The target was a STAS domain-containing protein from Thauera.

Target sequence: MSASIAEVFRPEGALTILGRVEPVLEEGRRRLAAGDVSIDLSALVEADSVVVAMLLDWQRAARRAGHRLEIRALPDGLQSLADLYGVDGLLAAAGEEAR

Starting minibinder: MSEEEKEEKKLNKLRKKIVEDIIILLIRGEADGTIDFKPFYYISELGNKYFSNPSKPPSKKTIKEYKKAAKKFAKENLDEELAKKVNKLLDKLD

Computed backbone of the complex, before any changes:
Amino acid sequence: MSASIAEVFRPEGALTILGRVEPVLEEGRRRLAAGDVSIDLSALVEADSVVVAMLLDWQRAARRAGHRLEIRALPDGLQSLADLYGVDGLLAAAGEEAR
Amino acid sequence: MSEEEKEEKKLNKLRKKIVEDIIILLIRGEADGTIDFKPFYYISELGNKYFSNPSKPPSKKTIKEYKKAAKKFAKENLDEELAKKVNKLLDKLD
């Protein structure tokens, strides 16, 4: 029986293609290897398309570990980009039990 | 509006378009499981290294160096089909 309480990961500041996102990526990977994670994007001051790629990488880490990834507060602009890129279904599956 | 402001807007448009097109290719490769995040991040970081000053467009020499570095990285780290698509986008960069 999996725990119902997911550890919350709430990155702050800017996550953009021109920034240093690797430490945040690695932290999310490490948490997802250890258990279920709820990633809360509400504290980001700026976010661009790189966040979509980070979320996809985290989904893969979660699936490999057999843990759940929940995505909260995805900005509307990123939701639109996920639709445009054809990966919105993959992001939605992160919050559901998809096997 | 000054010519400098027009050049700045054009630079931002070119950077955004090329980056977005590369992101689309790499995101689709990630979804297919053909690449990891590392090739995406490295190509993006190279762009940041060469286009970090938005107030002035990069020189032709700087663009040439970026293209050479990014093409070498793509050849060494992406499968052949994806590398060709990335190279085609890099060739659009002027």
């Amino acid at each position: 029986m999996s725990a119902s309480i997911a550890e919350v990961f709430r990155p702050e500041g800017a996550l953009t293609i021109l920034g240093r996102v690797e430490p945040v990526l690695e932290e999310g990977r490490r948490r997802l290897a250890a258990g279920d994670v709820s990633i809360d994007l509400s504290a980001l001051v700026e976010a661009d398309s790189v966040v979509v790629a980070m979320l996809l990488d985290w989904q893969r880490a979660a699936r490999r570990a057999g843990h759940r990834l929940e995505i909260r507060a995805l900005p509307d602009g990123l939701q639109s980009l996920a639709d445009l890129y054809g990966v919105d279904g993959l992001l939605a599956a992160a919050g559901e039990e998809a096997r | 509006m000054s010519e400098e402001e027009k050049e700045e807007k054009k630079l931002n448009k070119l950077r955004k378009k090329i980056v977005e097109d590369i992101i689309i290719l790499l995101i689709r490769g990630e979804a297919d499981g053909t690449i990891d995040f590392k090739p995406f991040y490295y190509i993006s970081e190279l762009g940041n290294k060469y286009f970090s000053n938005p107030s002035k467009p990069p020189s032709k020499k700087t663009i040439k160096e970026y293209k050479k570095a990014a093409k070498k990285f793509a050849k060494e780290n992406l499968d052949e089909e994806l590398a060709k698509k990335v190279n085609k986008l890099l060739d659009k960069l002027d």

Every structure and outcome here was computed, and none was measured.

Trial 1 put leucine in place of Ile27 and isoleucine in place of Phe40 on the binder. Ile27, in the first helix, had rested against target Tyr85, while Phe40, in the second, had covered target Ile17, Val50 and Ala53. The design ranked lower than the starting sequence, which remained the current lead. No reliable bound arrangement emerged. Both replacements were hydrophobic, so side-chain shape or size probably mattered at one or both sites.

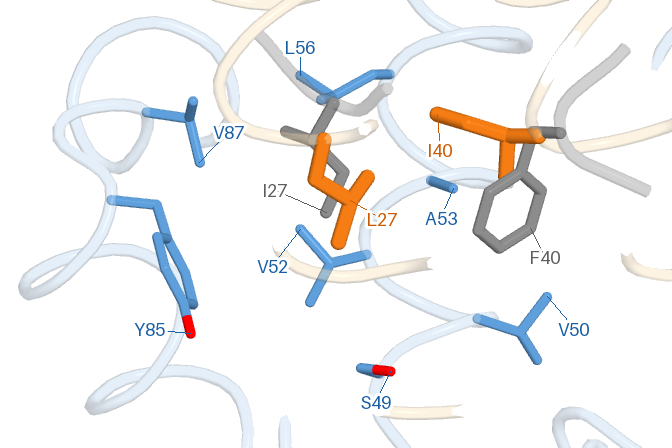
Leucine in place of Ile27 and isoleucine in place of Phe40 near target Val50, Ala53 and Tyr85, with old side chains gray, new ones orange and target residues blue. Dashes in these pictures mark polar contacts in a single prediction; the text goes by what most predictions agree on, which may be fewer bonds.

Trial 2 used valine in place of Ile35 and aspartate in place of Tyr41. The backbone of Ile35, in a binder loop, had hydrogen-bonded to target Arg60, and Tyr41, in the second helix, had lain against target Val21 and Glu22. This pair ranked lower, with the binder's placement uncertain. Aspartate may have been repelled by Glu22, though the loop edit could also have contributed.

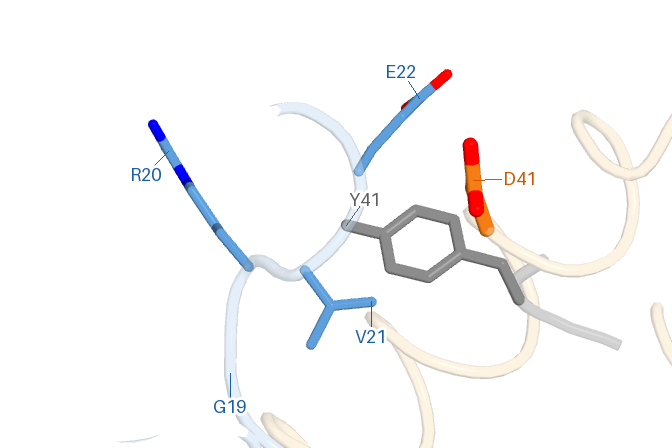
Aspartate in place of Tyr41, overlaid on the earlier pose beside target Val21 and Glu22.

In trial 3, the edits were proline in place of Glu30 and tryptophan in place of Phe40. Glu30 had made a salt bridge and a backbone hydrogen bond to target Arg60 while sitting near the like-charged Asp57; Phe40 had touched target Ile17, Val50 and Ala53. The result was a lower ranking and no dependable pose. Proline could have distorted the first helix, or tryptophan could have crowded the hydrophobic patch.

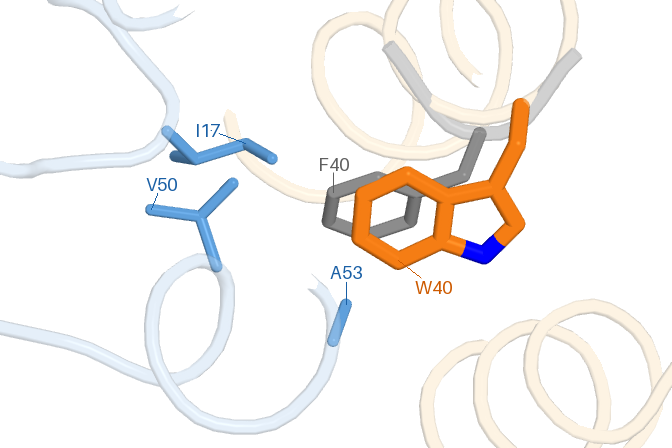
Tryptophan in place of Phe40, with target Ile17, Val50 and Ala53.

Trial 4 made a single edit, histidine in place of Tyr41, whose ring had leaned on target Val21 and Glu22. It ranked higher and became the current lead. His41 hydrogen-bonded to target Glu22 and to the backbone of target Ile17. The smaller, polar ring apparently suited these groups well enough to outweigh the loss of a salt bridge between binder Asp36 and target Arg60.

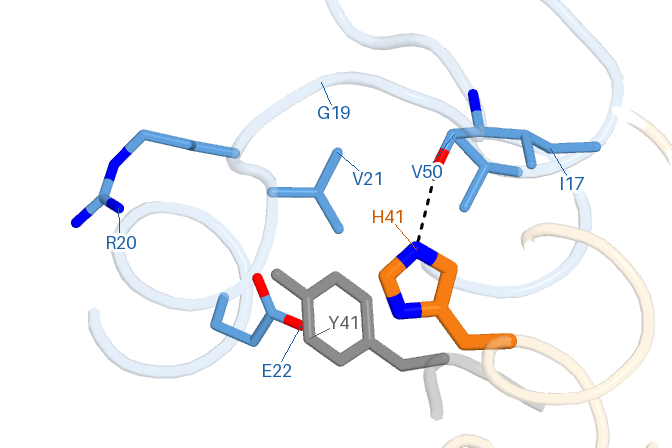
Histidine in place of Tyr41 among target Ile17, Val21 and Glu22.

Trial 5 combined leucine in place of Phe40, which by then touched only target Ala53, with valine in place of His41, the hydrogen-bonding partner of target Ile17 and Glu22. The variant ranked far lower than the current lead and could not be positioned with confidence. Valine's side chain had no way to replace histidine's hydrogen bonds, a plausible cost alongside the loss of the phenyl ring.

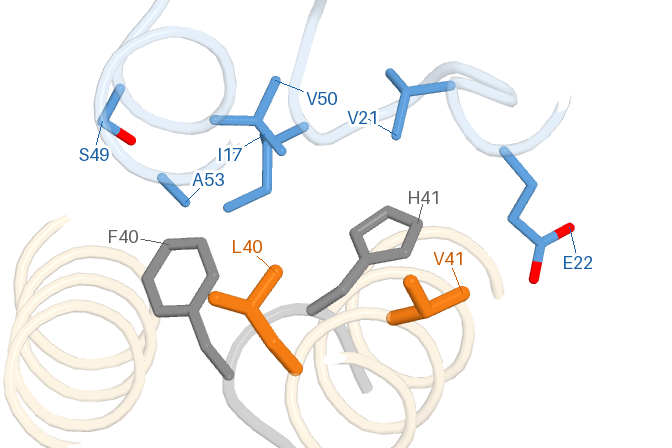
Valine in place of His41 and leucine in place of Phe40, near target Ile17, Glu22 and Ala53.

Trial 6 introduced arginine in place of both Glu30 and Phe40. Each old residue had contacted target Ala53, and Glu30 had also paired with target Arg60. The ranking fell far lower, and no clear complex was predicted. Likely liabilities were a positive charge facing Arg60 and another on a nonpolar surface.

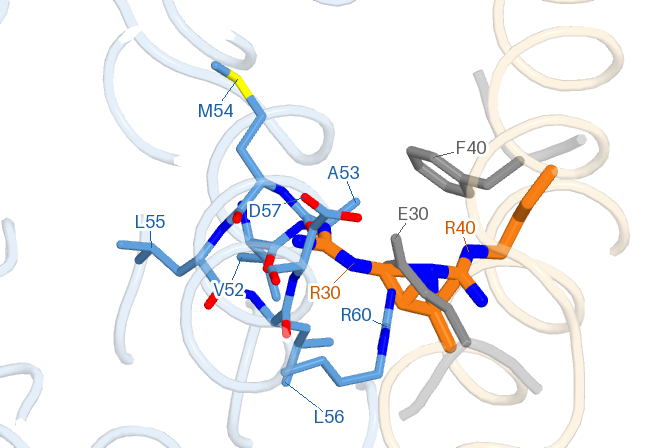
Arginine in place of Glu30 and Phe40, superimposed on the earlier pose near target Ala53, Asp57 and Arg60.

For trial 7, leucine went in place of both Ile24 and Asp36. Ile24, in the first helix, had touched target Tyr85, whereas the loop residue Asp36 had no consistent partner at this stage. This design ranked far lower, with its binding mode unresolved. Leucine's different branching may have fitted poorly beside Tyr85, or the loop may have needed a polar residue.

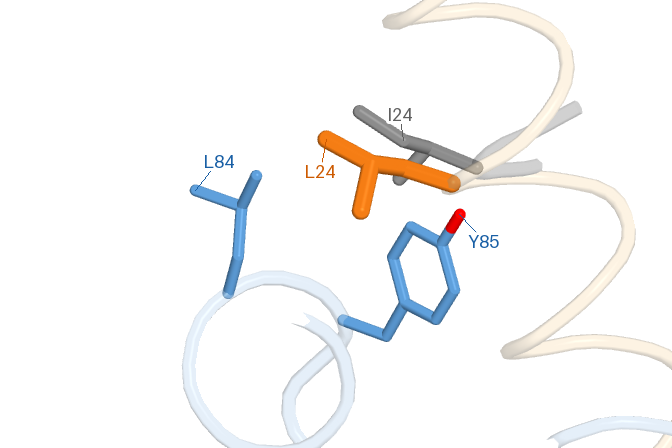
Leucine in place of Ile24, next to target Leu84 and Tyr85.

Trial 8 tested only lysine in place of Asn48, a second-helix residue lying against target Ile17 and Leu18. It ranked far lower and gave no trustworthy pose. A longer, charged side chain seemed unwelcome in this particular sequence, but the contacts did not explain so large a drop.

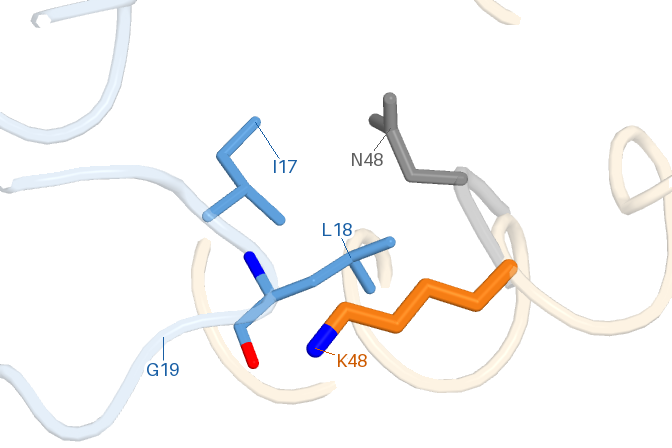
Lysine in place of Asn48, laid over the earlier pose by target Ile17 and Leu18.

Trial 9 had leucine in place of both Phe37 and Phe40. Phe37, in the second helix, had nestled among target Val21, Leu25, Val50, Ala53, Met54 and Asp57, with Phe40 alongside on Ala53. A far lower ranking followed, without a convincing interface. Leucine probably could not fill the space between the target's helices as a broad aromatic ring did, although the two edits were not separated.

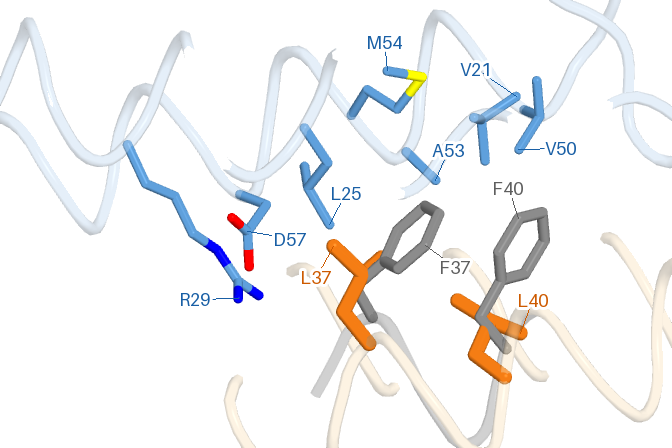
Leucine in place of Phe37 and Phe40, overlaid on the earlier pose against target Leu25, Val50, Ala53 and Met54.

Trial 10 paired glutamate in place of Ile27 with aspartate in place of Glu30. Ile27 had contacted target Tyr85, and Glu30 had reached target Ala53 and Arg60, close to Asp57. The pair ranked far lower, leaving the binder's position in doubt. Burying a charge beside Tyr85 may have been costly, and the shorter aspartate may have reached Arg60 less easily while still repelling Asp57.

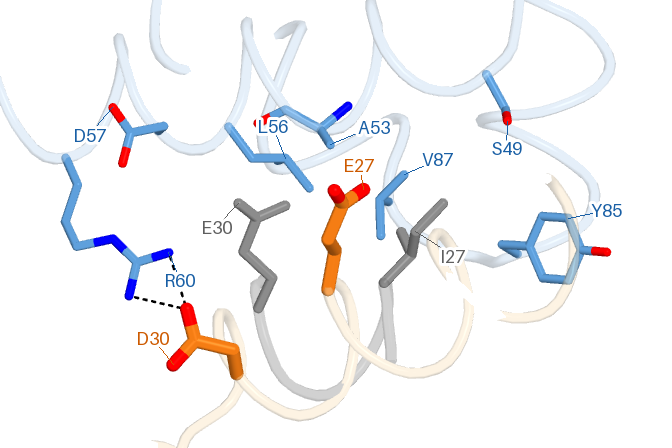
Glutamate in place of Ile27 and aspartate in place of Glu30, with target Asp57, Arg60 and Tyr85.

Trial 11 set threonine in place of Ala31, which had touched target Leu56 from the first helix, and glutamine in place of Phe40, which had touched target Ala53. It ranked far lower, and no well-defined complex emerged. Both edits brought polar groups to nonpolar contacts, where they would probably have shed water without gaining hydrogen bonds in return.

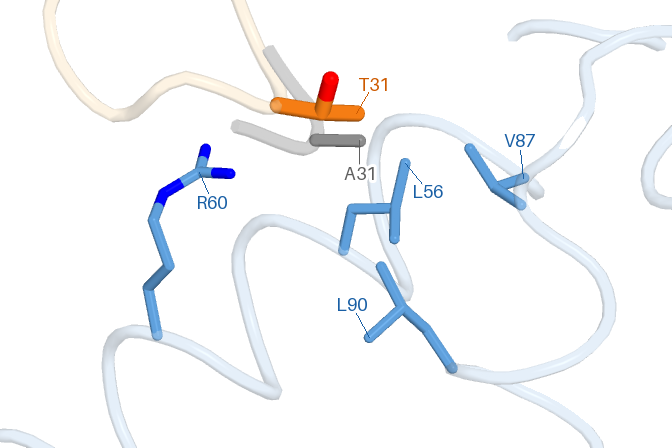
Threonine in place of Ala31, superimposed on the earlier pose near target Leu56, Val87 and Leu90.

Trial 12 brought glutamate in place of Lys38, in the second helix, and histidine in place of Asn77, in the third. Neither old residue had held a steady contact with the target. The design ranked higher, and both edits passed into the current lead. Glu38 formed a salt bridge with target Arg29, despite lying near target Glu26, while His77 found no regular partner. The new charge pair was the likelier explanation, but neither edit was tested alone.

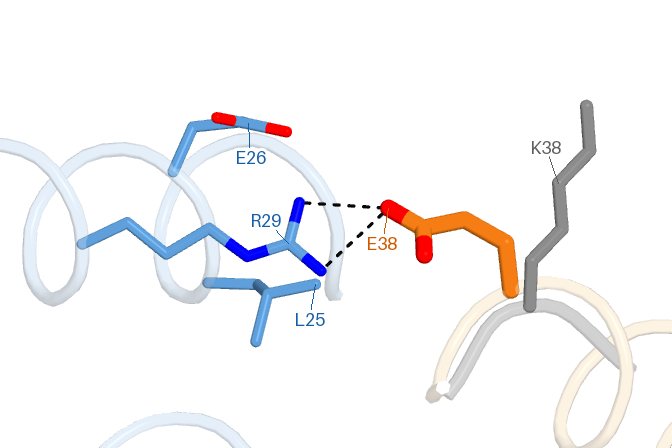
Glutamate in place of Lys38, beside target Leu25, Glu26 and Arg29.

Trial 13 used methionine in place of Ile24 and leucine in place of Phe37. The former had met target Tyr85, and the latter had filled the site around target Leu25, Val50 and Met54. Against the current lead it ranked far lower, with no reliable pose. Losing the Phe37 ring was again a reasonable suspect, though methionine's longer chain might also have interfered.

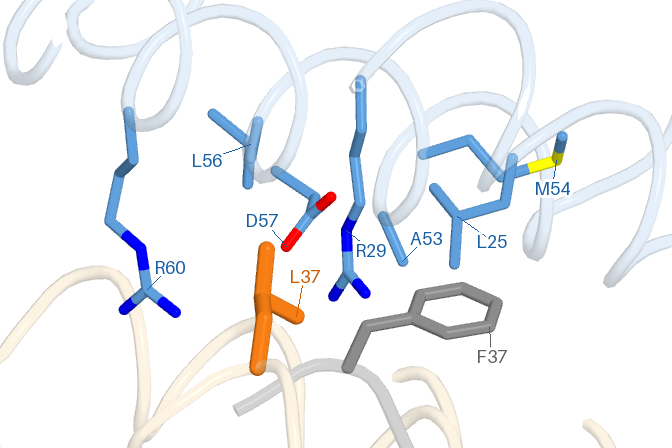
Leucine in place of Phe37, near target Leu25, Ala53, Met54 and Asp57.

In trial 14, lysine went in place of Arg28 and histidine in place of Phe37. Arg28, in the first helix, had lain along target Tyr85 and hydrogen-bonded to its backbone; Phe37 had occupied the largely nonpolar site between the target's helices. This variant ranked far lower and lacked a settled placement. Histidine may have been too polar for that site, and lysine may have failed to reproduce arginine's hydrogen bond.

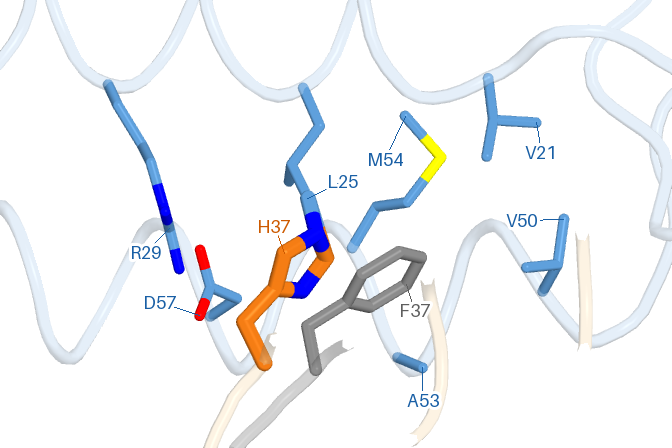
Histidine in place of Phe37 among target Val21, Leu25, Val50 and Met54.

Trial 15 put leucine in place of Glu30 and alanine in place of Ser44. Glu30 had touched target Ala53 and salt-bridged Arg60 near Asp57, while Ser44, in the second helix, had touched target Ile17. Ranking higher, this design took over as the current lead.

Leu30 settled against target Ala53 and Leu56 and kept the backbone hydrogen bond to Arg60, and Ala44 stayed on Ile17. Target Arg60 also regained its hydrogen bond with the backbone of binder Ile35 and its salt bridge with binder Asp36. The gain plausibly reflected better nonpolar packing and relief of the repulsion from Asp57, with the loop supplying the charge partner that Glu30 had provided. Each edit's share was unknown.

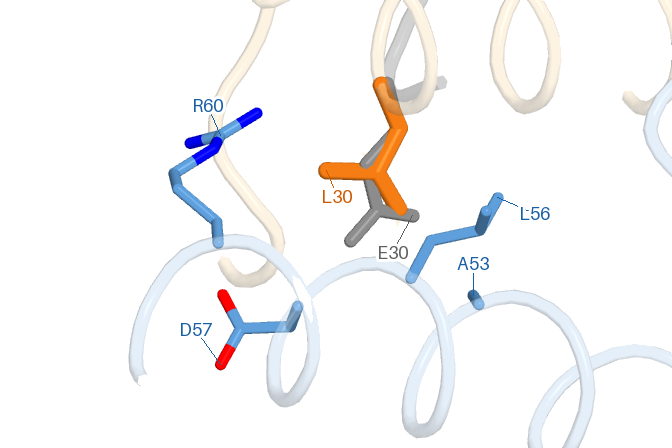
Leucine in place of Glu30, with target Ala53, Leu56, Asp57 and Arg60.

Trial 16 combined alanine in place of Ile24, which had rested on target Tyr85, with lysine in place of Asn48, which had rested on target Ile17 and Leu18. The combination ranked higher, and both edits were carried forward. Each new residue kept its predecessor's partners, so the contacts did not account for the gain. The same lysine had ranked far lower in trial 8, suggesting that its effect depended on Ala24 or the intervening edits, or that Ala24 outweighed its cost.

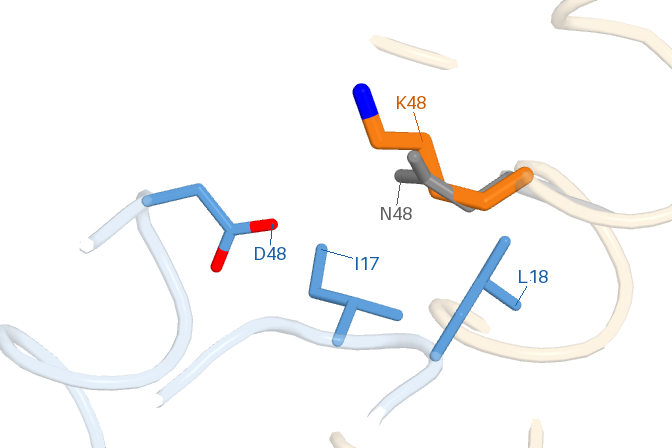
Lysine in place of Asn48, near target Ile17, Leu18 and Asp48.

Trial 17 tried phenylalanine in place of Leu30, which had contacted target Ala53, Leu56 and, through its backbone, Arg60, together with glutamate in place of Asp36, the salt-bridge partner of Arg60. It ranked lower, so the current lead stood. Phe30 pressed against the same target residues but lost the backbone hydrogen bond, Glu36 only grazed Arg60, and binder Ala31 lost contact with target Leu56. The bulkier ring may have wedged this region apart, or the longer acid may have been poorly aligned.

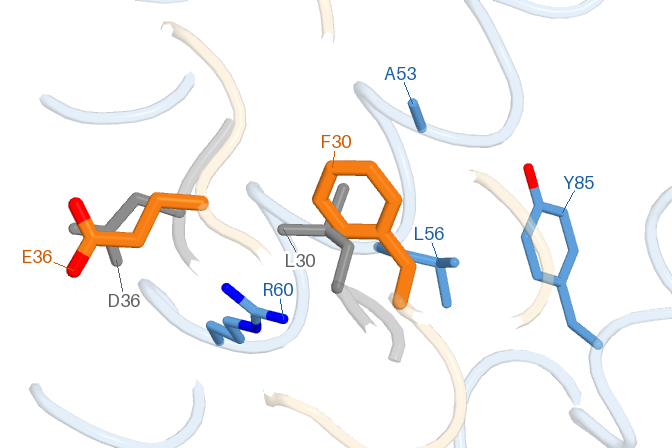
Phenylalanine in place of Leu30 and glutamate in place of Asp36, by target Ala53, Leu56 and Arg60.

The best design overall came from trial 16. It ranked far higher than the start, had a confidently predicted interface, and carried the new residues Ala24, Leu30, Glu38, His41, Ala44, Lys48 and His77.

Final sequence: MSEEEKEEKKLNKLRKKIVEDIIALLIRGLADGTIDFEPFHYIAELGKKYFSNPSKPPSKKTIKEYKKAAKKFAKEHLDEELAKKVNKLLDKLD

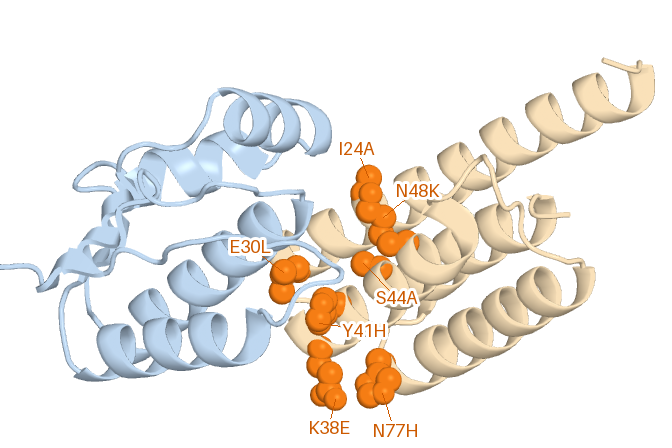
The whole final complex, with the target pale blue, the binder pale orange and side chains that differed from the start as orange spheres.

Against this target, the predictions favored a hydrophobic center with well-matched polar groups around it. Binder Phe37 filled the site lined by target Val21, Leu25, Val50, Ala53 and Met54, with Phe40 beside it. Every design replacing either ring ranked lower, though always with another edit present. On the first helix, the preferred residues were leucine at 30 against target Ala53 and Leu56, alanine at 31 against Leu56 and Val87, and alanine at 24 and isoleucine at 27 against Tyr85.

Around that center, the models favored binder Arg28 and His41 for hydrogen bonds to the target backbone at Tyr85 and Ile17, respectively, and a loop presenting the Ile35 backbone and Asp36 to target Arg60. An acid at binder position 38 could reach target Arg29, although that bridge was not a steady feature of the final model. Binder Ala44 and Lys48 covered the target loop at Ile17 and Leu18, with the lysine accepted only alongside other edits.

The predictions argued against smaller or polar replacements for the phenylalanines, charges on the central nonpolar contacts, aspartate or valine at 41, leucine or methionine at 24, and proline, arginine or a bulky ring at 30. These warnings all came from paired edits, so they applied most firmly to the combinations tried.